Biochemist: Our starting design is a nanobody against small ribosomal subunit protein eS17 from the DPANN group.

The target sequence is MGRIKTDMVKRVSIQLVETHPEKFSRNFERNKEALKGLAEVRSKKLRNVIAGYSVRLKRQSEEGTKSRRKKL

The nanobody starts as QVQLQESGGGLVQPGGSLRLSCAASGDTSSIIELGWYRQSPGKQRELVATIFSEGITIHVYSVKGRFTISRENAKNAWYLQMNSLKPEDTGVYYCHAYTTRRVDSWGQGTQVTVSS

The two are predicted to dock like this:
Amino acid sequence: MGRIKTDMVKRVSIQLVETHPEKFSRNFERNKEALKGLAEVRSKKLRNVIAGYSVRLKRQSEEGTKSRRKKL
Amino acid sequence: QVQLQESGGGLVQPGGSLRLSCAASGDTSSIIELGWYRQSPGKQRELVATIFSEGITIHVYSVKGRFTISRENAKNAWYLQMNSLKPEDTGVYYCHAYTTRRVDSWGQGTQVTVSS
């Protein structure tokens, strides 16, 4: 049950970021706003969790170059 | 396993409407995520809309406001109502199910063509 919901959040977030990479960033508030334009999520709590996971995905993508440099 | 069958595709003028249907059979109680994808010529298959179990509905494509996904639990069926259709909506539409066994099931696809 909990594992299935976690898997759902990850799958939705990955699909959104991969489909619209330019609309998501490492900024939580911007990602929340982008999500409103791309998906209808009834639960505010779930929407925030998805937006938060999208921040993690963007951070990982930008730091996945092996250098682990600080963001400027 | 889960078997999916689409219907409702066709040729329509810009501004028109179509309603796609997906009928599921087999181990339908295992479905935890269902939806619609589409593939336009020369592009990869992309997500259009998804419904998750527990009554959570996510429309995750830029067609928000024009397309509506819905589910009829009693018939193990879900639908995509497509309004205000545009030429760029042309493509093959696939219904999709994801199960508790972490397996994706796909229909054979139905062609939607939007042209003058």

How does it sit?

Structural biologist: Mostly with CDR2 against the target's helices. Numbering each chain sequentially, binder Phe52, Ile56 and Ile58 cover a hydrophobic patch formed by target Met8, Val12, Ala39, Val41 and Leu46. Binder Glu33 and Asp104 form salt bridges with target Arg11, and framework Tyr37 hydrogen-bonds to target Gln15. These structures are computed, so every effect on binding is a prediction rather than a measurement.

Biochemist: What do Glu54Asp in CDR2 and Arg102His in CDR3 do together?

Structural biologist: That mutant is inferior to the start by the score. Binder Glu54 pairs with target Lys5 beforehand, while binder Arg102 has no consistent partner. The mutant cannot be placed reliably, so the cause is unclear.

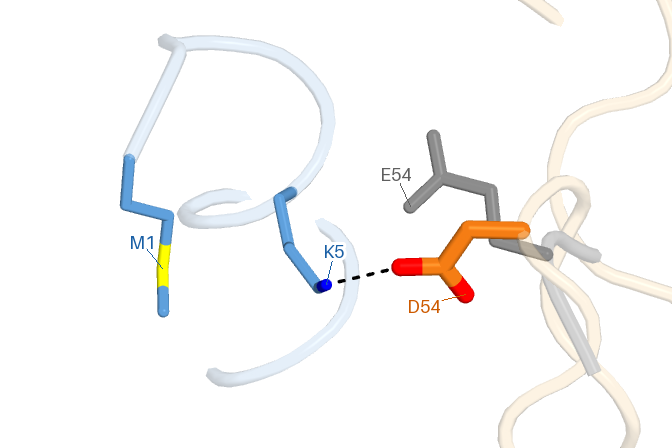
Glu54Asp beside target Met1 and Lys5, with the old side chain gray, the new one orange and target residues blue. Only one of the repeated predictions is pictured each time, with dashes for its possible hydrogen bonds; the text follows the consensus of the predictions, so the two can differ.

Biochemist: And Ile31Asn in CDR1 with Gly55Glu in CDR2?

Structural biologist: Far superior by the score, making it the incumbent, the design we build on. Gly55 only grazes target Arg42, whereas Glu55 makes a backbone hydrogen bond with it, rests against it and target Leu46, and forms a salt bridge with target Lys5. Binder Thr50 replaces Tyr37 in bonding to target Gln15, binder Phe52 extends its contacts, and Asp104 loses its bridge. Position 31 has no lasting contact either way, so Glu55 is the likelier cause, though it is not isolated.

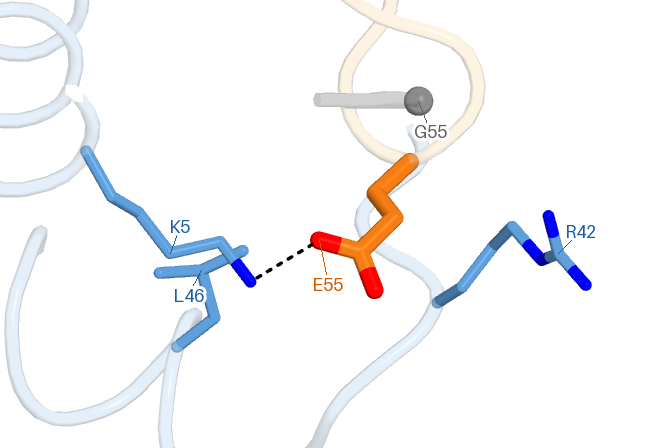
Gly55Glu with target Lys5, Arg42 and Leu46, the old binder overlaid on the new pose.

Biochemist: What about Glu54Gln?

Structural biologist: By the score, it is far inferior to the incumbent. Glu54 now just brushes target Arg42, and glutamine finds no regular partner. Binder Thr50 and Phe52 both lose target Gln15. The negative charge may suit this basic neighborhood, but direct contacts hardly explain so large a drop.

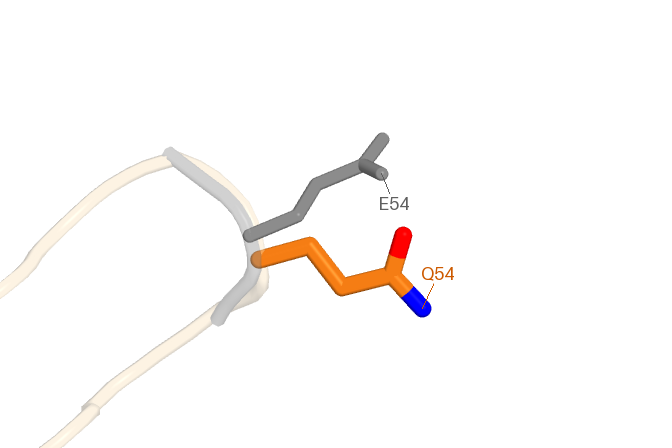
Glu54Gln, the old binder overlaid on the new pose, with no target residue near enough to draw.

Biochemist: Suppose we combine Thr50Ile and Glu54Arg in CDR2.

Structural biologist: The result is far inferior by the score. Isoleucine lacks the hydroxyl that bonds to target Gln15, and Arg54 brings positive charge toward a basic surface without settling on a partner. Either substitution could be responsible.

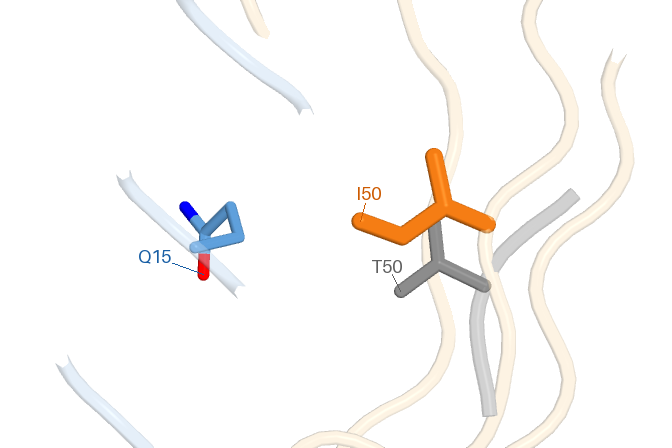
Thr50Ile beside target Gln15.

Biochemist: How does Glu33Leu in CDR1 fare with Phe52Tyr?

Structural biologist: It comes out far inferior by the score. Leu33 trades the salt bridge to target Arg11 for contact with target Met8. The pose shifts, and the ring at 52 leaves target Arg11, Val12 and Gln15 for Ile4 and Lys5, keeping Met8. Losing the charge pair plausibly unseats the binder, though the substitutions come together.

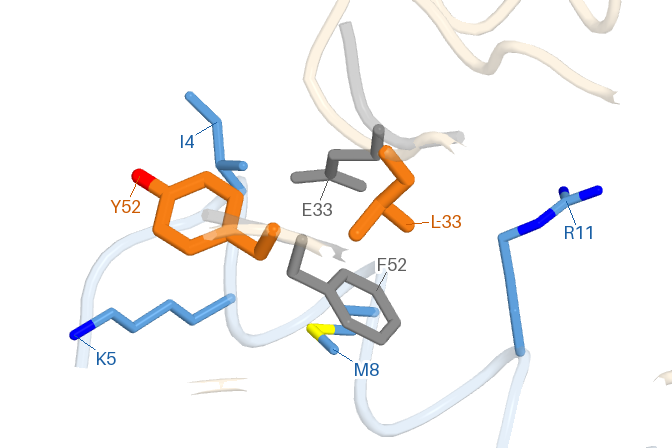
Phe52Tyr and Glu33Leu with target Ile4, Lys5, Met8 and Arg11, the old binder overlaid on the new pose.

Biochemist: And Ser53Thr in CDR2?

Structural biologist: Inferior by the score. Threonine leans on target Met8, which serine only skims, but binder Glu55 loses target Leu46. The added methyl may nudge the loop out of place.

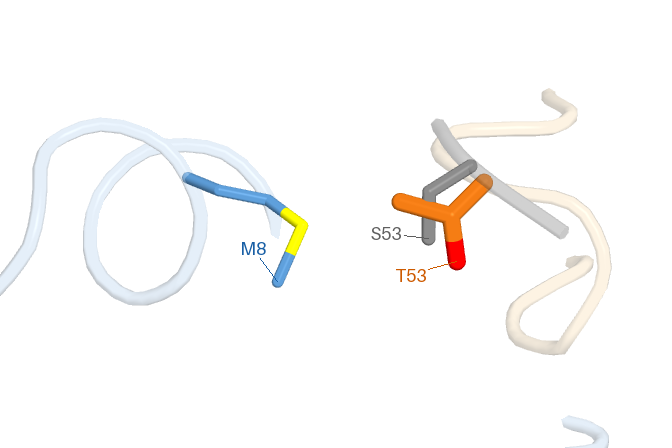
Ser53Thr beside target Met8.

Biochemist: What happens with Ile56Val?

Structural biologist: This mutant is superior by the score and becomes the incumbent. Valine, one carbon smaller, touches the same target residues, Met8, Val12, Val41 and Leu46, while framework Lys64 loses target Gly37. The contacts do not explain the gain.

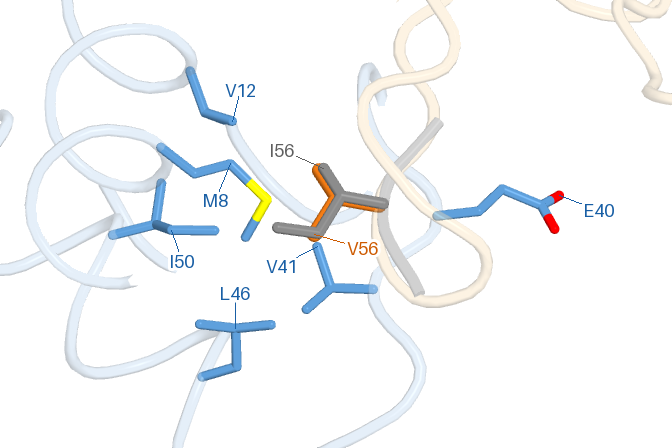
Ile56Val among target Met8, Val12, Glu40, Val41, Leu46 and Ile50.

Biochemist: How about Phe52Pro with Ser53Asp?

Structural biologist: Far inferior by the score, and no dependable pose emerges. Proline removes the ring that spans target Met8, Arg11, Val12 and Gln15 and constrains the backbone, while aspartate puts a charge where serine borders that methionine. Both could hurt.

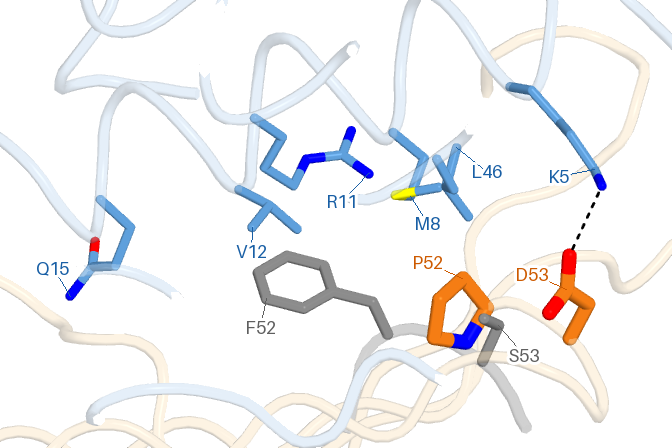
Phe52Pro and Ser53Asp with target Lys5, Met8, Arg11, Val12, Gln15 and Leu46.

Biochemist: What does Ile58Thr do, further along CDR2?

Structural biologist: It gives a new incumbent, far superior by the score. Threonine keeps isoleucine's contact with target Leu16 and adds a hydrogen bond to target Gln15. Binder His59 gains a bond to the backbone of target Gly37, and binder His59 and Tyr61 settle against target Leu38. A smaller side chain with both methyl and hydroxyl seems to suit this partly polar spot.

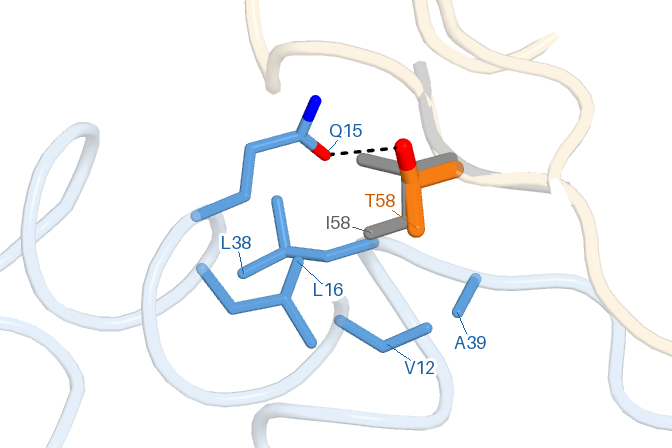
Ile58Thr among target Val12, Gln15, Leu16, Leu38 and Ala39.

Biochemist: And Val56Phe?

Structural biologist: By the score, far inferior. The ring keeps valine's contacts with target Val12, Val41, Leu46 and Ile50 and adds Ala39, but binder Glu55 loses target Lys5 and Leu46. The bulk probably displaces its neighbor.

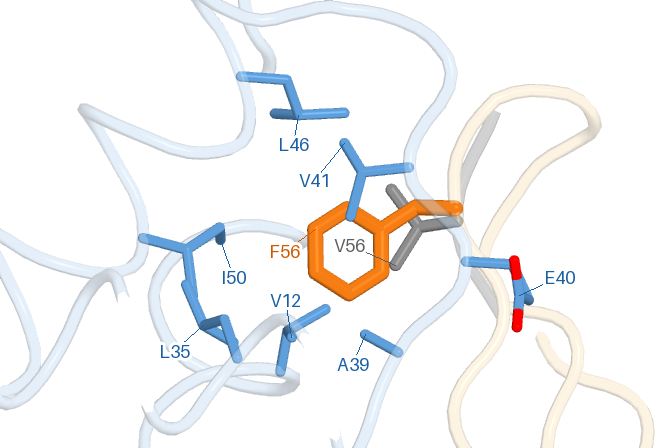
Val56Phe among target Val12, Leu35, Ala39, Glu40, Val41, Leu46 and Ile50.

Biochemist: What comes of Glu55Asn?

Structural biologist: It is about level by the score, so Glu55 stays. Asparagine gives up target Lys5 and Leu46 but retains the backbone bond and packing with target Arg42, adding another hydrogen bond there. This suggests the salt bridge is replaceable when that arginine is well engaged.

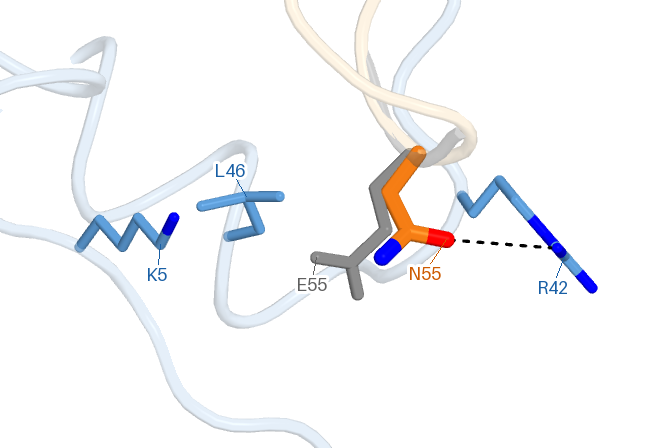
Glu55Asn with target Lys5, Arg42 and Leu46.

Biochemist: Take Glu33Trp together with Phe52His.

Structural biologist: That pair is far inferior by the score. Tryptophan lies against target Arg11, Val12 and Gln15 but cannot form the salt bridge, and histidine keeps only target Met8. Binder Thr50 also loses its hydrogen bond. The new packing apparently cannot offset these losses.

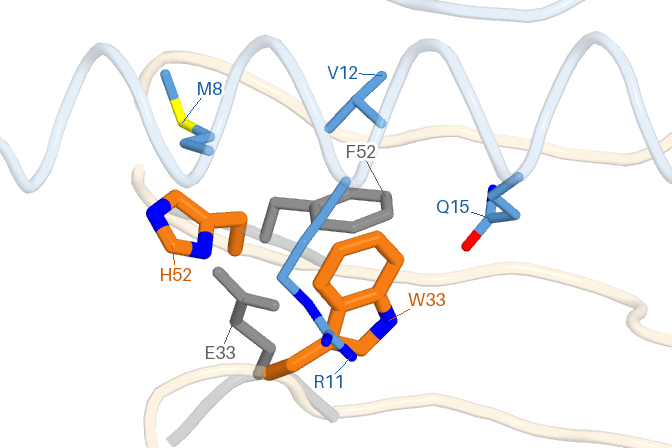
Phe52His and Glu33Trp with target Met8, Arg11, Val12 and Gln15.

Biochemist: Where does Ser53Ile land?

Structural biologist: It is inferior to the incumbent by the score. Isoleucine loses serine's light touch on target Met8. Despite gains elsewhere, binder Glu55 stops packing against target Arg42, and binder Val56 loses target Ile50. As with threonine, a branched side chain may distort the loop.

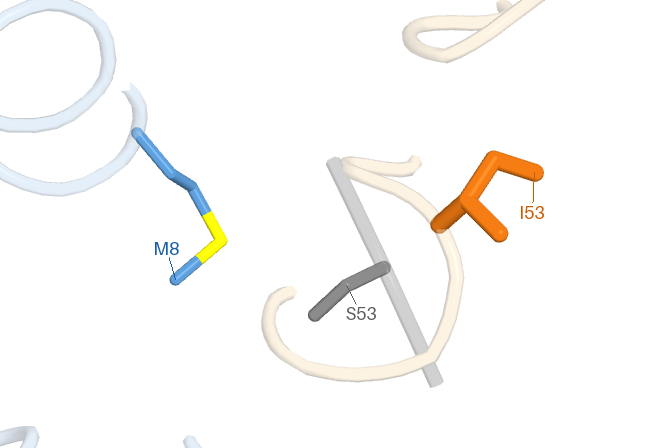
Ser53Ile beside target Met8.

Biochemist: And Phe52Arg with Ser53Met?

Structural biologist: The score rates it far inferior. Arg52 keeps target Met8 and Val12 and bonds to Gln15, while binder Met53 reaches target Ile4 and Met8. However, position 52 no longer contacts target Arg11, perhaps through charge repulsion, and binder Thr50 loses target Gln15. Neither substitution can be blamed alone.

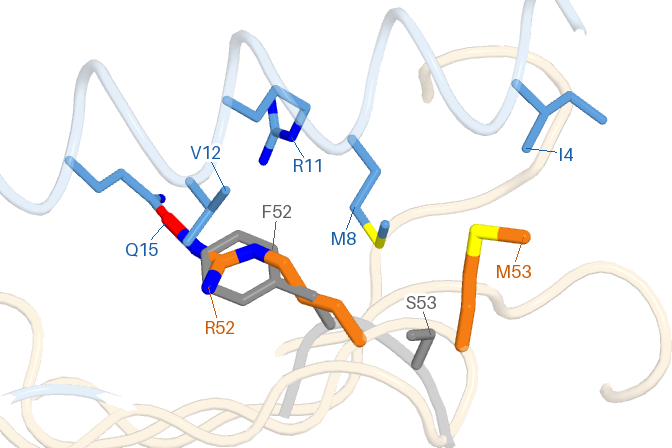
Phe52Arg and Ser53Met with target Ile4, Met8, Arg11, Val12 and Gln15.

Biochemist: What about Thr57Leu in CDR2?

Structural biologist: Roughly tied by the score, so the incumbent stands. Both residues pair backbone to backbone with Glu40 on the target's strand. Leucine adds packing there without evident benefit, so the main chain probably matters most.

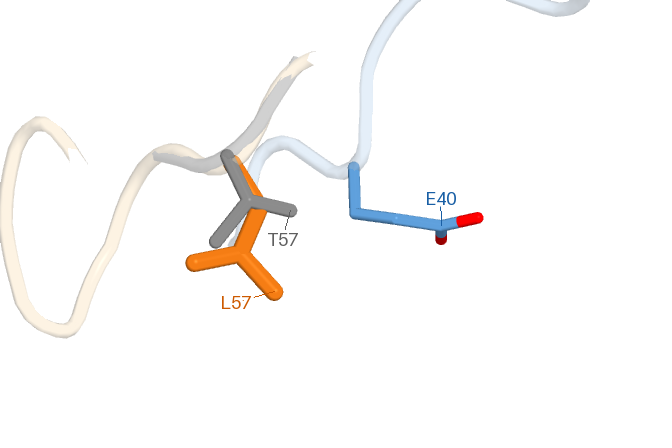
Thr57Leu beside target Glu40.

Biochemist: How does Phe52Tyr do alone?

Structural biologist: It is comparable by the score, and Phe52 is kept. Tyrosine still covers target Met8, Arg11 and Val12, and hydrogen-bonds to Gln15. That points to Glu33Leu, or the combination, in the earlier paired mutant's drop, although the incumbent has since changed.

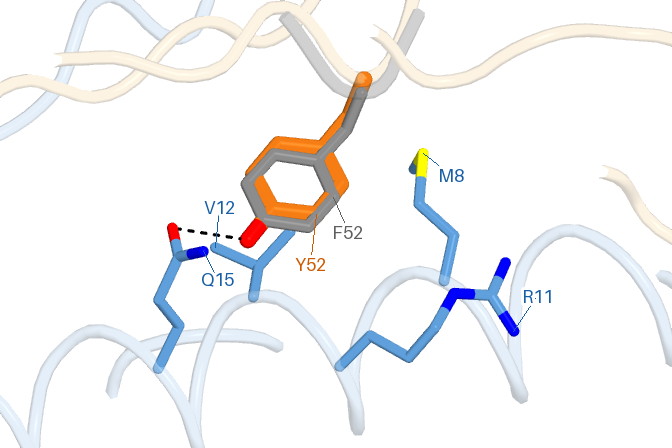
Phe52Tyr with target Met8, Arg11, Val12 and Gln15.

Biochemist: And Val56Ile?

Structural biologist: Essentially unchanged by the score, so Val56 remains. Isoleucine keeps valine's partners and adds target Met8. Valine's earlier advantage may depend on its surroundings, which now include binder Thr58.

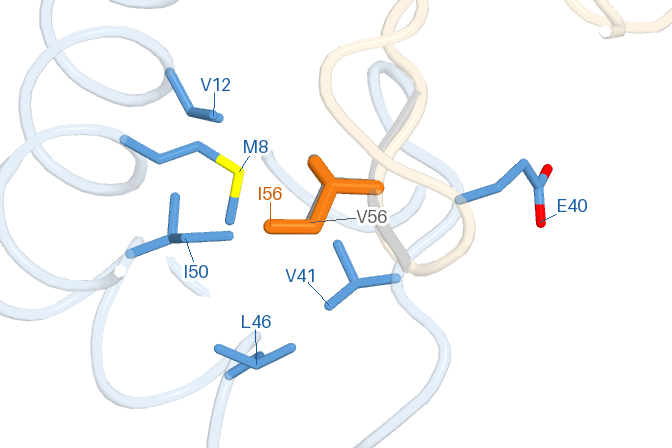
Val56Ile among target Met8, Val12, Glu40, Val41, Leu46 and Ile50.

Biochemist: Which design is best overall?

Structural biologist: The one carrying Ile31Asn, Gly55Glu, Ile56Val and Ile58Thr. It is far superior to the start by the score, and its interface is confidently predicted.

Its sequence is QVQLQESGGGLVQPGGSLRLSCAASGDTSSNIELGWYRQSPGKQRELVATIFSEEVTTHVYSVKGRFTISRENAKNAWYLQMNSLKPEDTGVYYCHAYTTRRVDSWGQGTQVTVSS

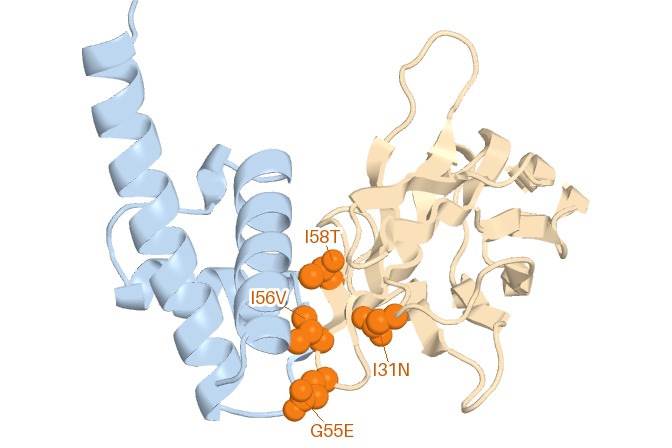
The final complex, target pale blue and binder pale orange, with side chains that differ from the start as orange spheres.

Biochemist: So what does this target want from a binder?

Structural biologist: The predictions favor a CDR2 that covers the hydrophobic patch while its backbone bonds to target Leu38, Glu40 and Arg42. On the binder, that means phenylalanine or tyrosine at 52, valine or isoleucine at 56, and threonine at 58, and probably 50, to hydrogen-bond with target Gln15. Glutamate or asparagine at 55 engages target Arg42, and position 57 accepts threonine or leucine.

They also favor keeping binder Ser53, Glu54 and Glu33, the partner of target Arg11, though the evidence at 33 comes only from paired substitutions. They disfavor branched side chains at 53, a bulky ring at 56 and neutralizing 54. Extra contact at one position is no predicted gain when it costs the neighbors theirs.